# Nanobody substitutions against an SseB C-terminal domain protein

The target was an SseB protein C-terminal domain-containing protein from Pseudomonadaceae.

Target sequence: MSSTIHSTHYADSPDLALAALRHPTLEQALSSACAQLAVREAYLAALRDPAIGPQPRLLLAISGADVRGQRRLAALVAELLPDEVELDLIELADDNLSRAVRERCQAFYCA

Starting nanobody, numbered sequentially along the chain: EVQLVESGGGLVQAGGSLRLSCVASGITISSSILAWYRQPPGNERDWVATIIGGITDYADSVKGRFTVSRDNAKNTLYLQMNSLEPEDTATYYCWDYNNAIWGQGTLVTVSS

Computed backbone of the complex, before any changes:
Amino acid sequence: MSSTIHSTHYADSPDLALAALRHPTLEQALSSACAQLAVREAYLAALRDPAIGPQPRLLLAISGADVRGQRRLAALVAELLPDEVELDLIELADDNLSRAVRERCQAFYCA
Amino acid sequence: EVQLVESGGGLVQAGGSLRLSCVASGITISSSILAWYRQPPGNERDWVATIIGGITDYADSVKGRFTVSRDNAKNTLYLQMNSLEPEDTATYYCWDYNNAIWGQGTLVTVSS
């Protein structure tokens, strides 16, 4: 019998390598879009989960904005990234990942 | 196995210049989210610069003096430091955001 010692759940793992990203120029560009799209708060972080794979992953976590606004923001970020960097966009909620984001990162945008 | 190895640190007089190198293995520099940090003696690590693809940004304290560049053929990240001041004295680390890996660091000492 084997026991699982690795988490496979993206949102439930407190062991995810979540690191606040510092890139003021990118953050400023995204802030302009956030203001136009009624975003209330936004965070940018680098995310590593060995269970998902080795690809570099960028996390954009936001509250506010409807689905269309979320898609537009994701498209803007994707145009600025190398093809090899994957983007995850999440809506902040009352879950462990959202709490980790708020605890470990500073919002680059607040309405 | 991902490794980052910094080099190029040393003693330099104020106003001088120094170029640090971070040689990577196990990752491809051109497609990575990377940063330079520094830790002054007895202090926390401070952010210096981040590069995402072709987009680079810097802490206010080093803008105009420090420049990040890459040599993709050598899989190496560089930090060119000009107009150095004693306040730049620190151990400099390169950092891979996605793998959560630091290099061992290279010490820069700026004397007055």

All structures and changes in binding were computed predictions, and none was checked by experiment.

## CDR1 and CDR3

The first mutant combined S31I in CDR1 with Y97D in CDR3 and was predicted to bind more weakly than the starting nanobody. Neither molecule could be placed reliably on the target, so no contacts explained the difference. The starting sequence remained the parent, the design on which the next mutant was built.

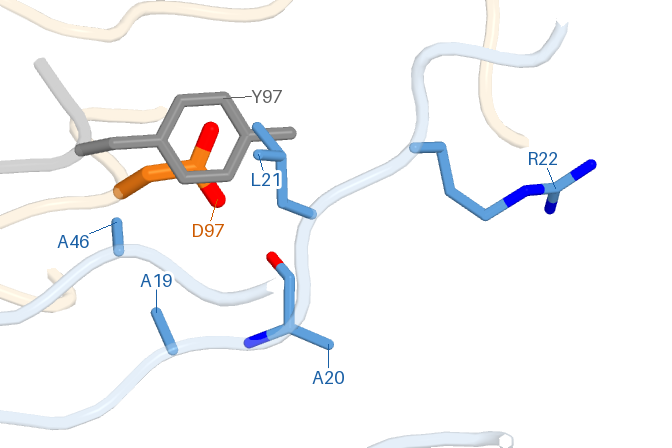
Y97D is shown with target residues A19 to R22 and A46, with the old side chain in gray, the new one in orange and the target in blue. Throughout, dashed lines are the polar contacts of just the one model drawn; the text goes by what most predictions agree on, which may be fewer bonds.

A100L, in CDR3, was predicted to stabilize the complex. With alanine there had been no well-defined binding mode, whereas the leucine lay against target strand residues A17 and A19. Alanines offer a shallow nonpolar surface, which the longer side chain probably covered better than a methyl group could. This mutant became the parent.

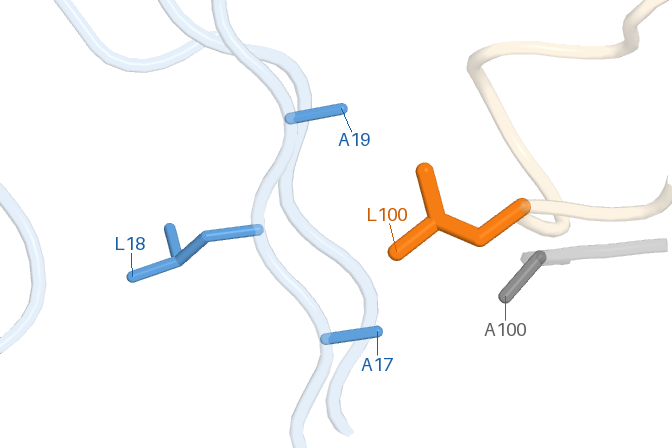
A100L is shown beside target residues A17, L18 and A19.

With Y97R and N98V together in CDR3, predicted binding was much weaker. In the parent, Y97 had rested on target A19, L21 and A46, and N98 on target P56. The mutant had no dependable placement and was dropped. A charged arginine probably suited the tyrosine's nonpolar patch poorly, although the valine may also have contributed.

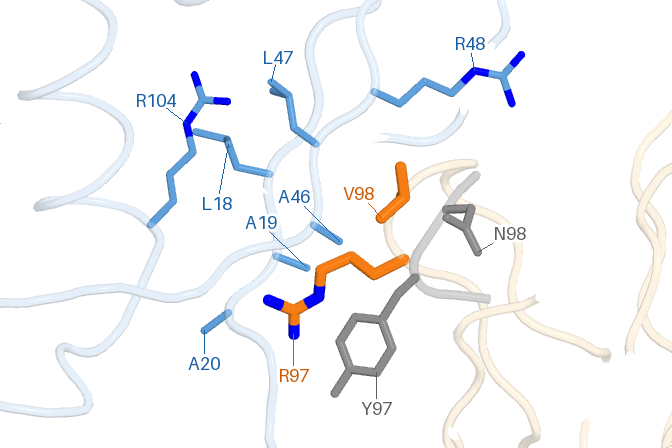
Y97R and N98V are overlaid on the parent's pose, near target residues including A19, A46 and R48.

Pairing I33T in CDR1 with N98W in CDR3 was predicted to destabilize the complex severely. The parent's I33 had only grazed target L21, L58 and V85, while its N98 had contacted target P56. The mutant's orientation was uncertain, so lost nonpolar surface at position 33 could not be told apart from excess bulk at 98. Neither substitution was kept.

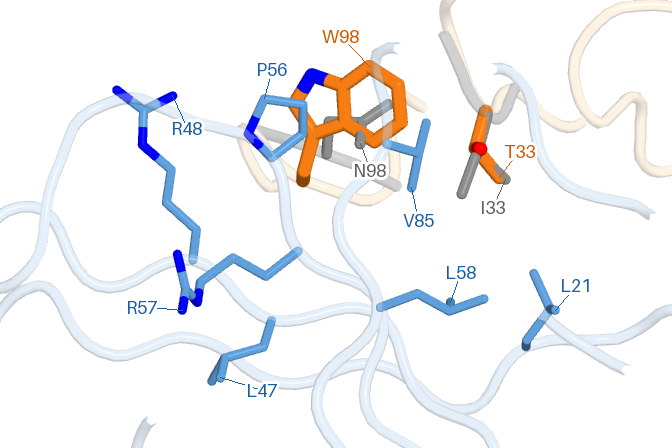
I33T and N98W are superimposed on the parent's pose, with target L21, P56, L58 and V85 among the residues drawn.

## CDR2 and the loops beside it

The mutant carrying D57L in CDR2 and N98D in CDR3 was predicted to bind far more weakly and was set aside. The parent's D57 had sat against target H23 and P24 and hydrogen-bonded to both the side chain and backbone of target T25, near the start of a helix. Aspartate suits such sites because it can accept bonds from exposed backbone amides, which a leucine side chain cannot. That loss was a plausible cause, but the mutant gave no reliable structure and N98D was not tested alone.

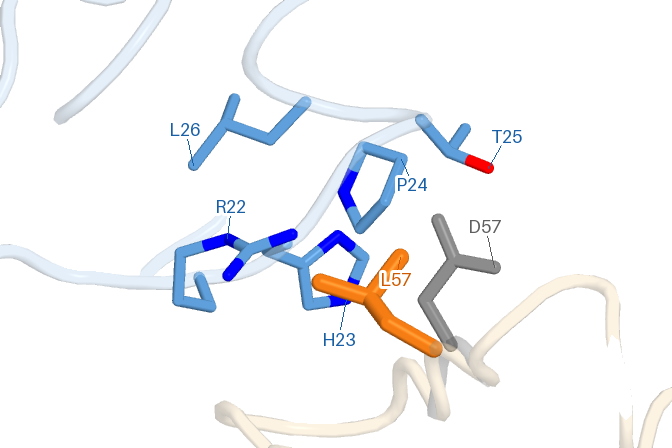
D57L is laid onto the parent's pose beside target residues R22 to L26.

Predicted binding was weaker when Y97F accompanied N98D, and the parent was retained. The contacts of binder Y97 with target A19, L21 and A46, and of binder N98 with target P56, gave way to an uncertain arrangement. Phenylalanine kept the ring but lacked the hydroxyl, while aspartate added a charge, and either could have mattered. The smaller setback suggested that, alongside N98D, Y97F cost less than D57L.

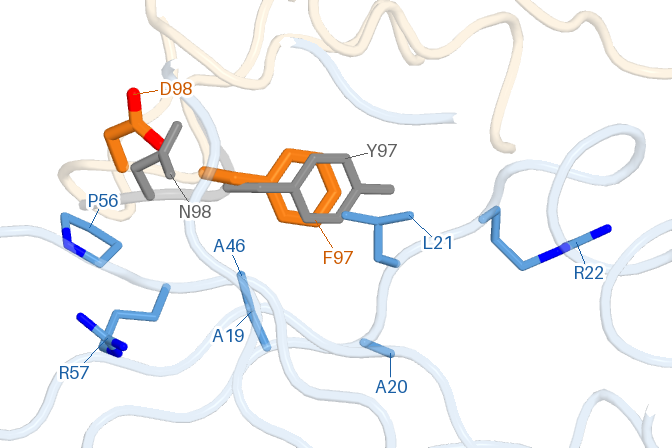
Y97F and N98D appear with target residues including A19, L21, A46 and P56.

Combining I33T with D57L made predicted binding much weaker. The pair replaced both the isoleucine that had skimmed target L21, L58 and V85 and the aspartate that had bonded to target T25, and no clear binding mode remained. Each substitution had now fared badly with two different partners, though neither had been isolated. The parent stayed unchanged.

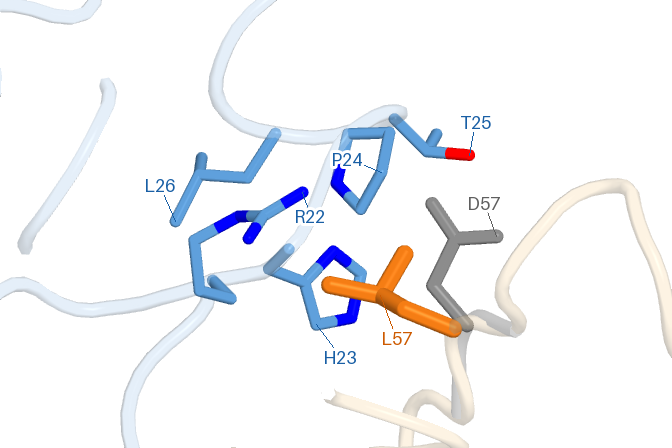
D57L is overlaid on the parent's pose, with target H23, P24, T25 and their neighbors.

I52L in CDR2 together with W95L in CDR3 gave a mutant predicted to bind more tightly. Local contacts changed little: binder L52 lay on target L21 and H23 as the isoleucine had, and binder L95, like the tryptophan, only brushed target A19.

Elsewhere, binder I33 gained contact with target P82, and new hydrogen bonds joined binder D57 to target H23 and binder Y97 to the backbone of target A20. In exchange, binder Y97 left target A46, binder N98 drew back from target P56, and binder N99 lost a hydrogen bond to target R48. The new side-chain shapes may have let the loops settle differently, but neither could be credited alone. Both were carried forward.

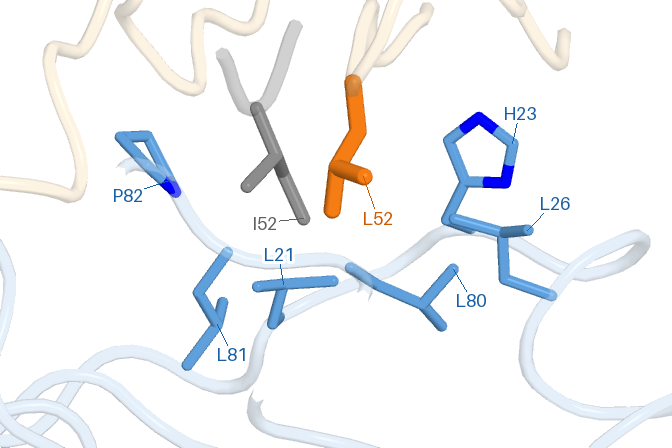
I52L is shown among target residues L21, H23, L26 and L80 to P82.

T50P, in CDR2, was predicted to destabilize the complex greatly and was not kept. The threonine had touched target H23 and hydrogen-bonded to the backbone of target R22. Proline still contacted both residues but had no hydroxyl to make that bond. Binder Y97 regained target A46, while binder I33 lost target P82 and the backbone of binder L100 lost its hydrogen bond to target R48. Close contact apparently could not replace the polar interactions, and proline may also have strained the binder's backbone.

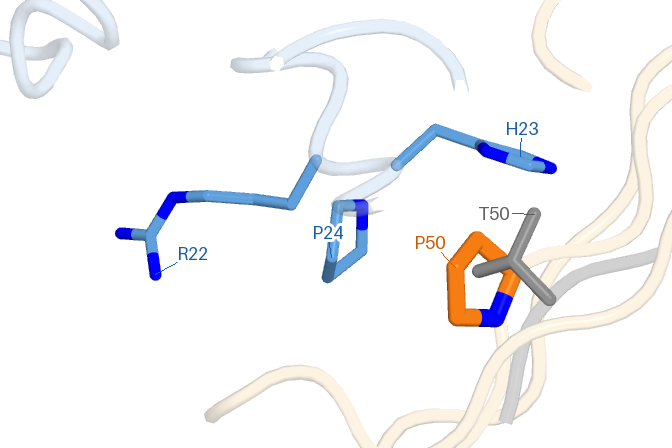
T50P is shown next to target residues R22, H23 and P24.

## CDR3 and the target strands

Predicted binding was stronger with S31M in CDR1 and N98L in CDR3. Binder position 31 stayed peripheral, with serine grazing target P82 and E84 and methionine only P82. At binder position 98, marginal contacts with target P56 and V85 became firm packing on V85, and binder Y97 gained a hydrogen bond to the backbone of target R22. The nonpolar match of leucine and valine was the likelier explanation, although the substitutions were not separated. The double mutant became the parent.

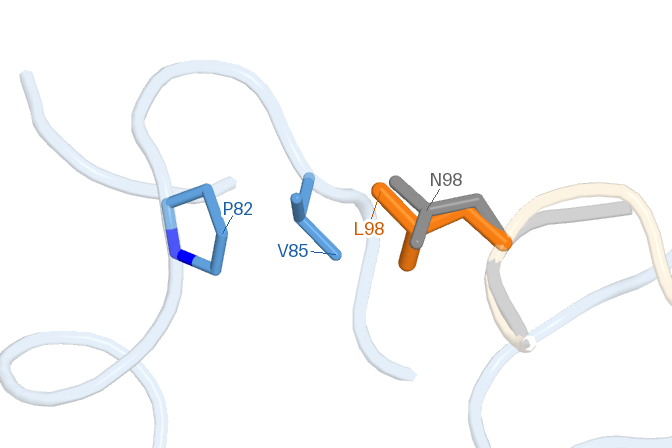
N98L is shown with target residues P82 and V85.

The CDR3 pair Y97D and L100S was predicted to bind far more weakly. The parent's Y97 had covered target A19, A20, L21 and A46 and bonded to the target backbone at A20 and R22, whereas aspartate contacted only A19. The parent's L100 had lain against target A17, A46, L47, R48 and P56, with its backbone bonded to R48, whereas serine made no lasting contact. The nanobody also sat differently on the target, probably because two small polar side chains could not hold this largely nonpolar surface. The mutant was discarded.

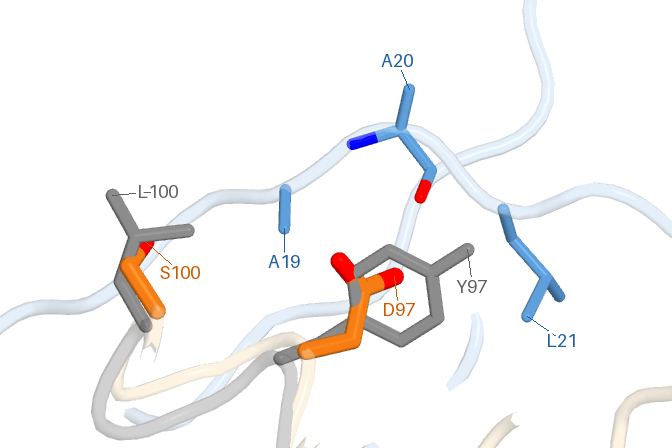
Y97D and L100S are shown with target A19, A20 and L21, with the parent laid onto the mutant's pose.

Y97N with I101Y, also in CDR3, was predicted to destabilize the complex sharply, so the parent stood. Asparagine kept the hydrogen bond to the backbone of target A20 but lost the ring's packing and the bond to target R22. Binder I101 had lightly touched target R48, and its replacement found no stable partner. The binder's framework residue Y37 also lost its bond to the backbone of target A20. One hydrogen bond seemed a poor substitute for the whole tyrosine, though I101Y may have shared the blame.

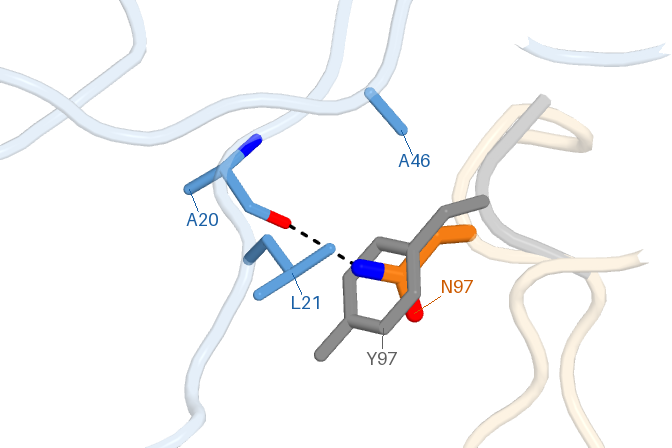
Y97N appears with target A20, L21 and A46, with the parent superimposed on the mutant's pose.

## CDR2 and the target segment from R22 to T25

T50D alone made predicted binding much weaker and was rejected. The parent's threonine had bonded to the backbone of target R22 and rested on target H23, but the mutant could not be positioned with any certainty. Charged aspartate, like proline, lacks a side-chain hydrogen-bond donor, so both results at this position suggested a need for the hydroxyl. Burying a charge may have added to the cost.

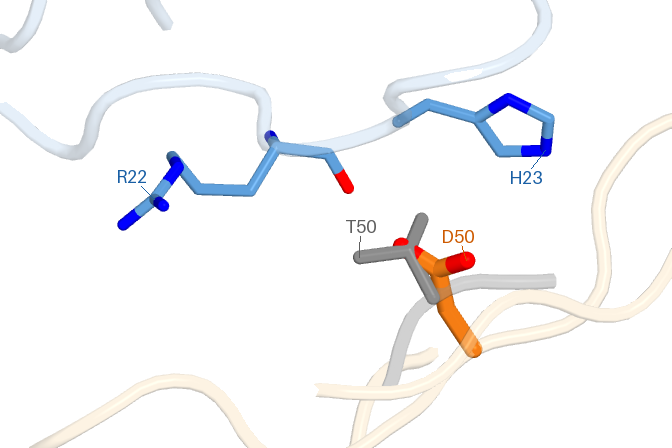
T50D is overlaid on the parent's pose beside target R22 and H23.

The single mutant D57Q was predicted to bind much more weakly and was not carried forward. The aspartate had fitted against target H23, P24 and T25, bonding to H23 and to the side chain and backbone of T25. With glutamine, the model settled on no trustworthy arrangement. Glutamine can form hydrogen bonds but is longer and neutral, so the site probably depended on aspartate's short reach, its charge or both. The D57L mutants fitted the same reading.

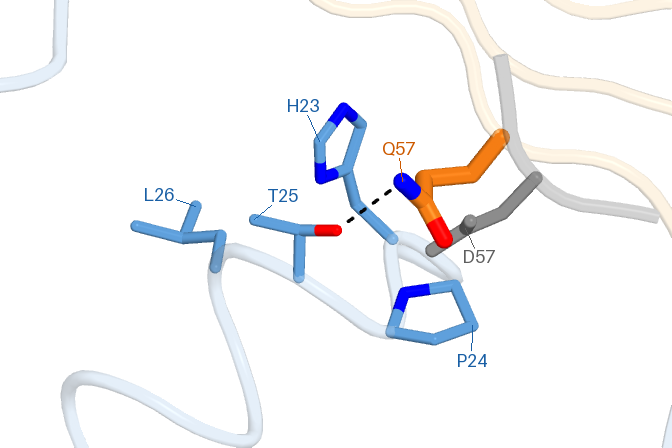
D57Q is shown with target residues H23 to L26.

T56S, in CDR2, left predicted binding essentially unchanged. Threonine and serine each made only glancing contact with target H23, so the threonine's methyl group apparently contributed little. Binder D57 lost its hydrogen bond to target H23 without evident cost, hinting that this particular bond was dispensable. The parent kept its threonine.

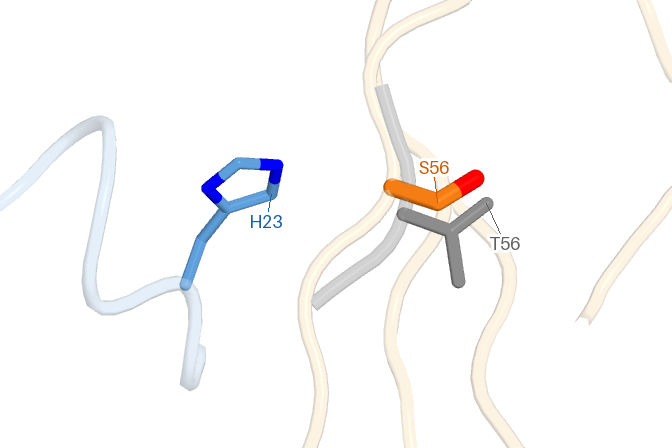
T56S is shown beside target H23.

With L52E in CDR2 and Y97L in CDR3, predicted binding was far weaker. The parent's L52 had leaned on target H23, while its Y97 had combined packing on target A19 to L21 and A46 with hydrogen bonds to the target backbone. Glutamate put a charge in place of a nonpolar side chain, and leucine could not supply the tyrosine's bonds. The mutant's binding mode was unresolved, leaving either explanation open, and neither substitution was adopted.

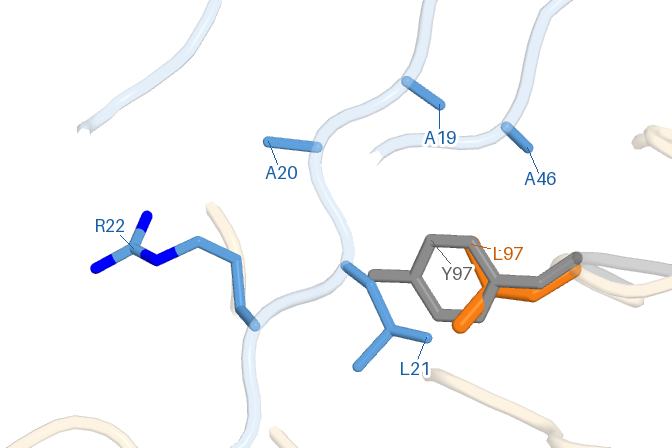
Y97L is laid onto the parent's pose with target residues A19 to R22 and A46.

## The whole interface

The best design carried S31M, I52L, W95L, N98L and A100L. It was predicted to bind far more tightly than the starting nanobody, and its interface was modelled with confidence.

Final sequence: EVQLVESGGGLVQAGGSLRLSCVASGITISMSILAWYRQPPGNERDWVATILGGITDYADSVKGRFTVSRDNAKNTLYLQMNSLEPEDTATYYCLDYLNLIWGQGTLVTVSS

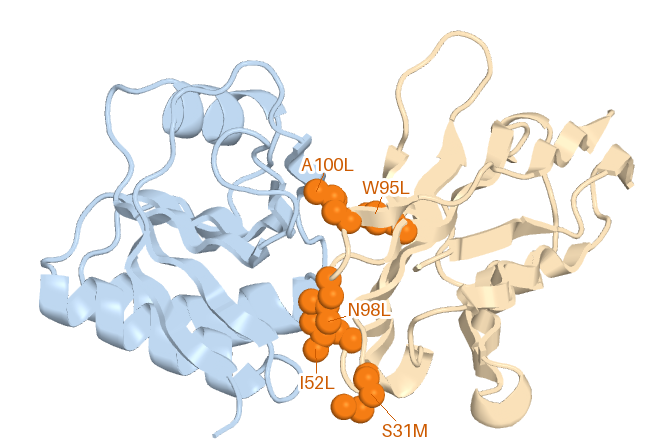
The final complex is shown with the target in pale blue, the binder in pale orange and the side chains that differ from the start as orange spheres.

On the target's strands, the predictions favored sizable, mostly nonpolar CDR3 side chains. Binder L100, the only substitution that helped when made alone, covered target A17, A46 to R48 and P56, while binder L98 met target V85. Binder position 97 appeared to need tyrosine, with a ring for the patch around target A19 and L21 and a hydroxyl for the target backbone. Hydrogen bonds from the backbones of binder N99 and L100 to target R48, and from binder Y37 to the backbone of target A20, completed this side.

Along target R22 to T25, the predictions favored short, precisely placed polar groups in CDR2: threonine at binder position 50 and aspartate at 57. Binder W47, L52 and I55 supplied nonpolar packing around them, and binder I33 bridged target L21 and P82. Binder positions 31, 56 and 95 made little direct contact and tolerated change in at least one mutant each.

The predictions argued against proline or aspartate at binder position 50, and against a longer or nonpolar residue at 57. They also disfavored every mutant that replaced binder Y97 or made binder position 33, 52 or 100 polar, although those substitutions were only ever tested in pairs.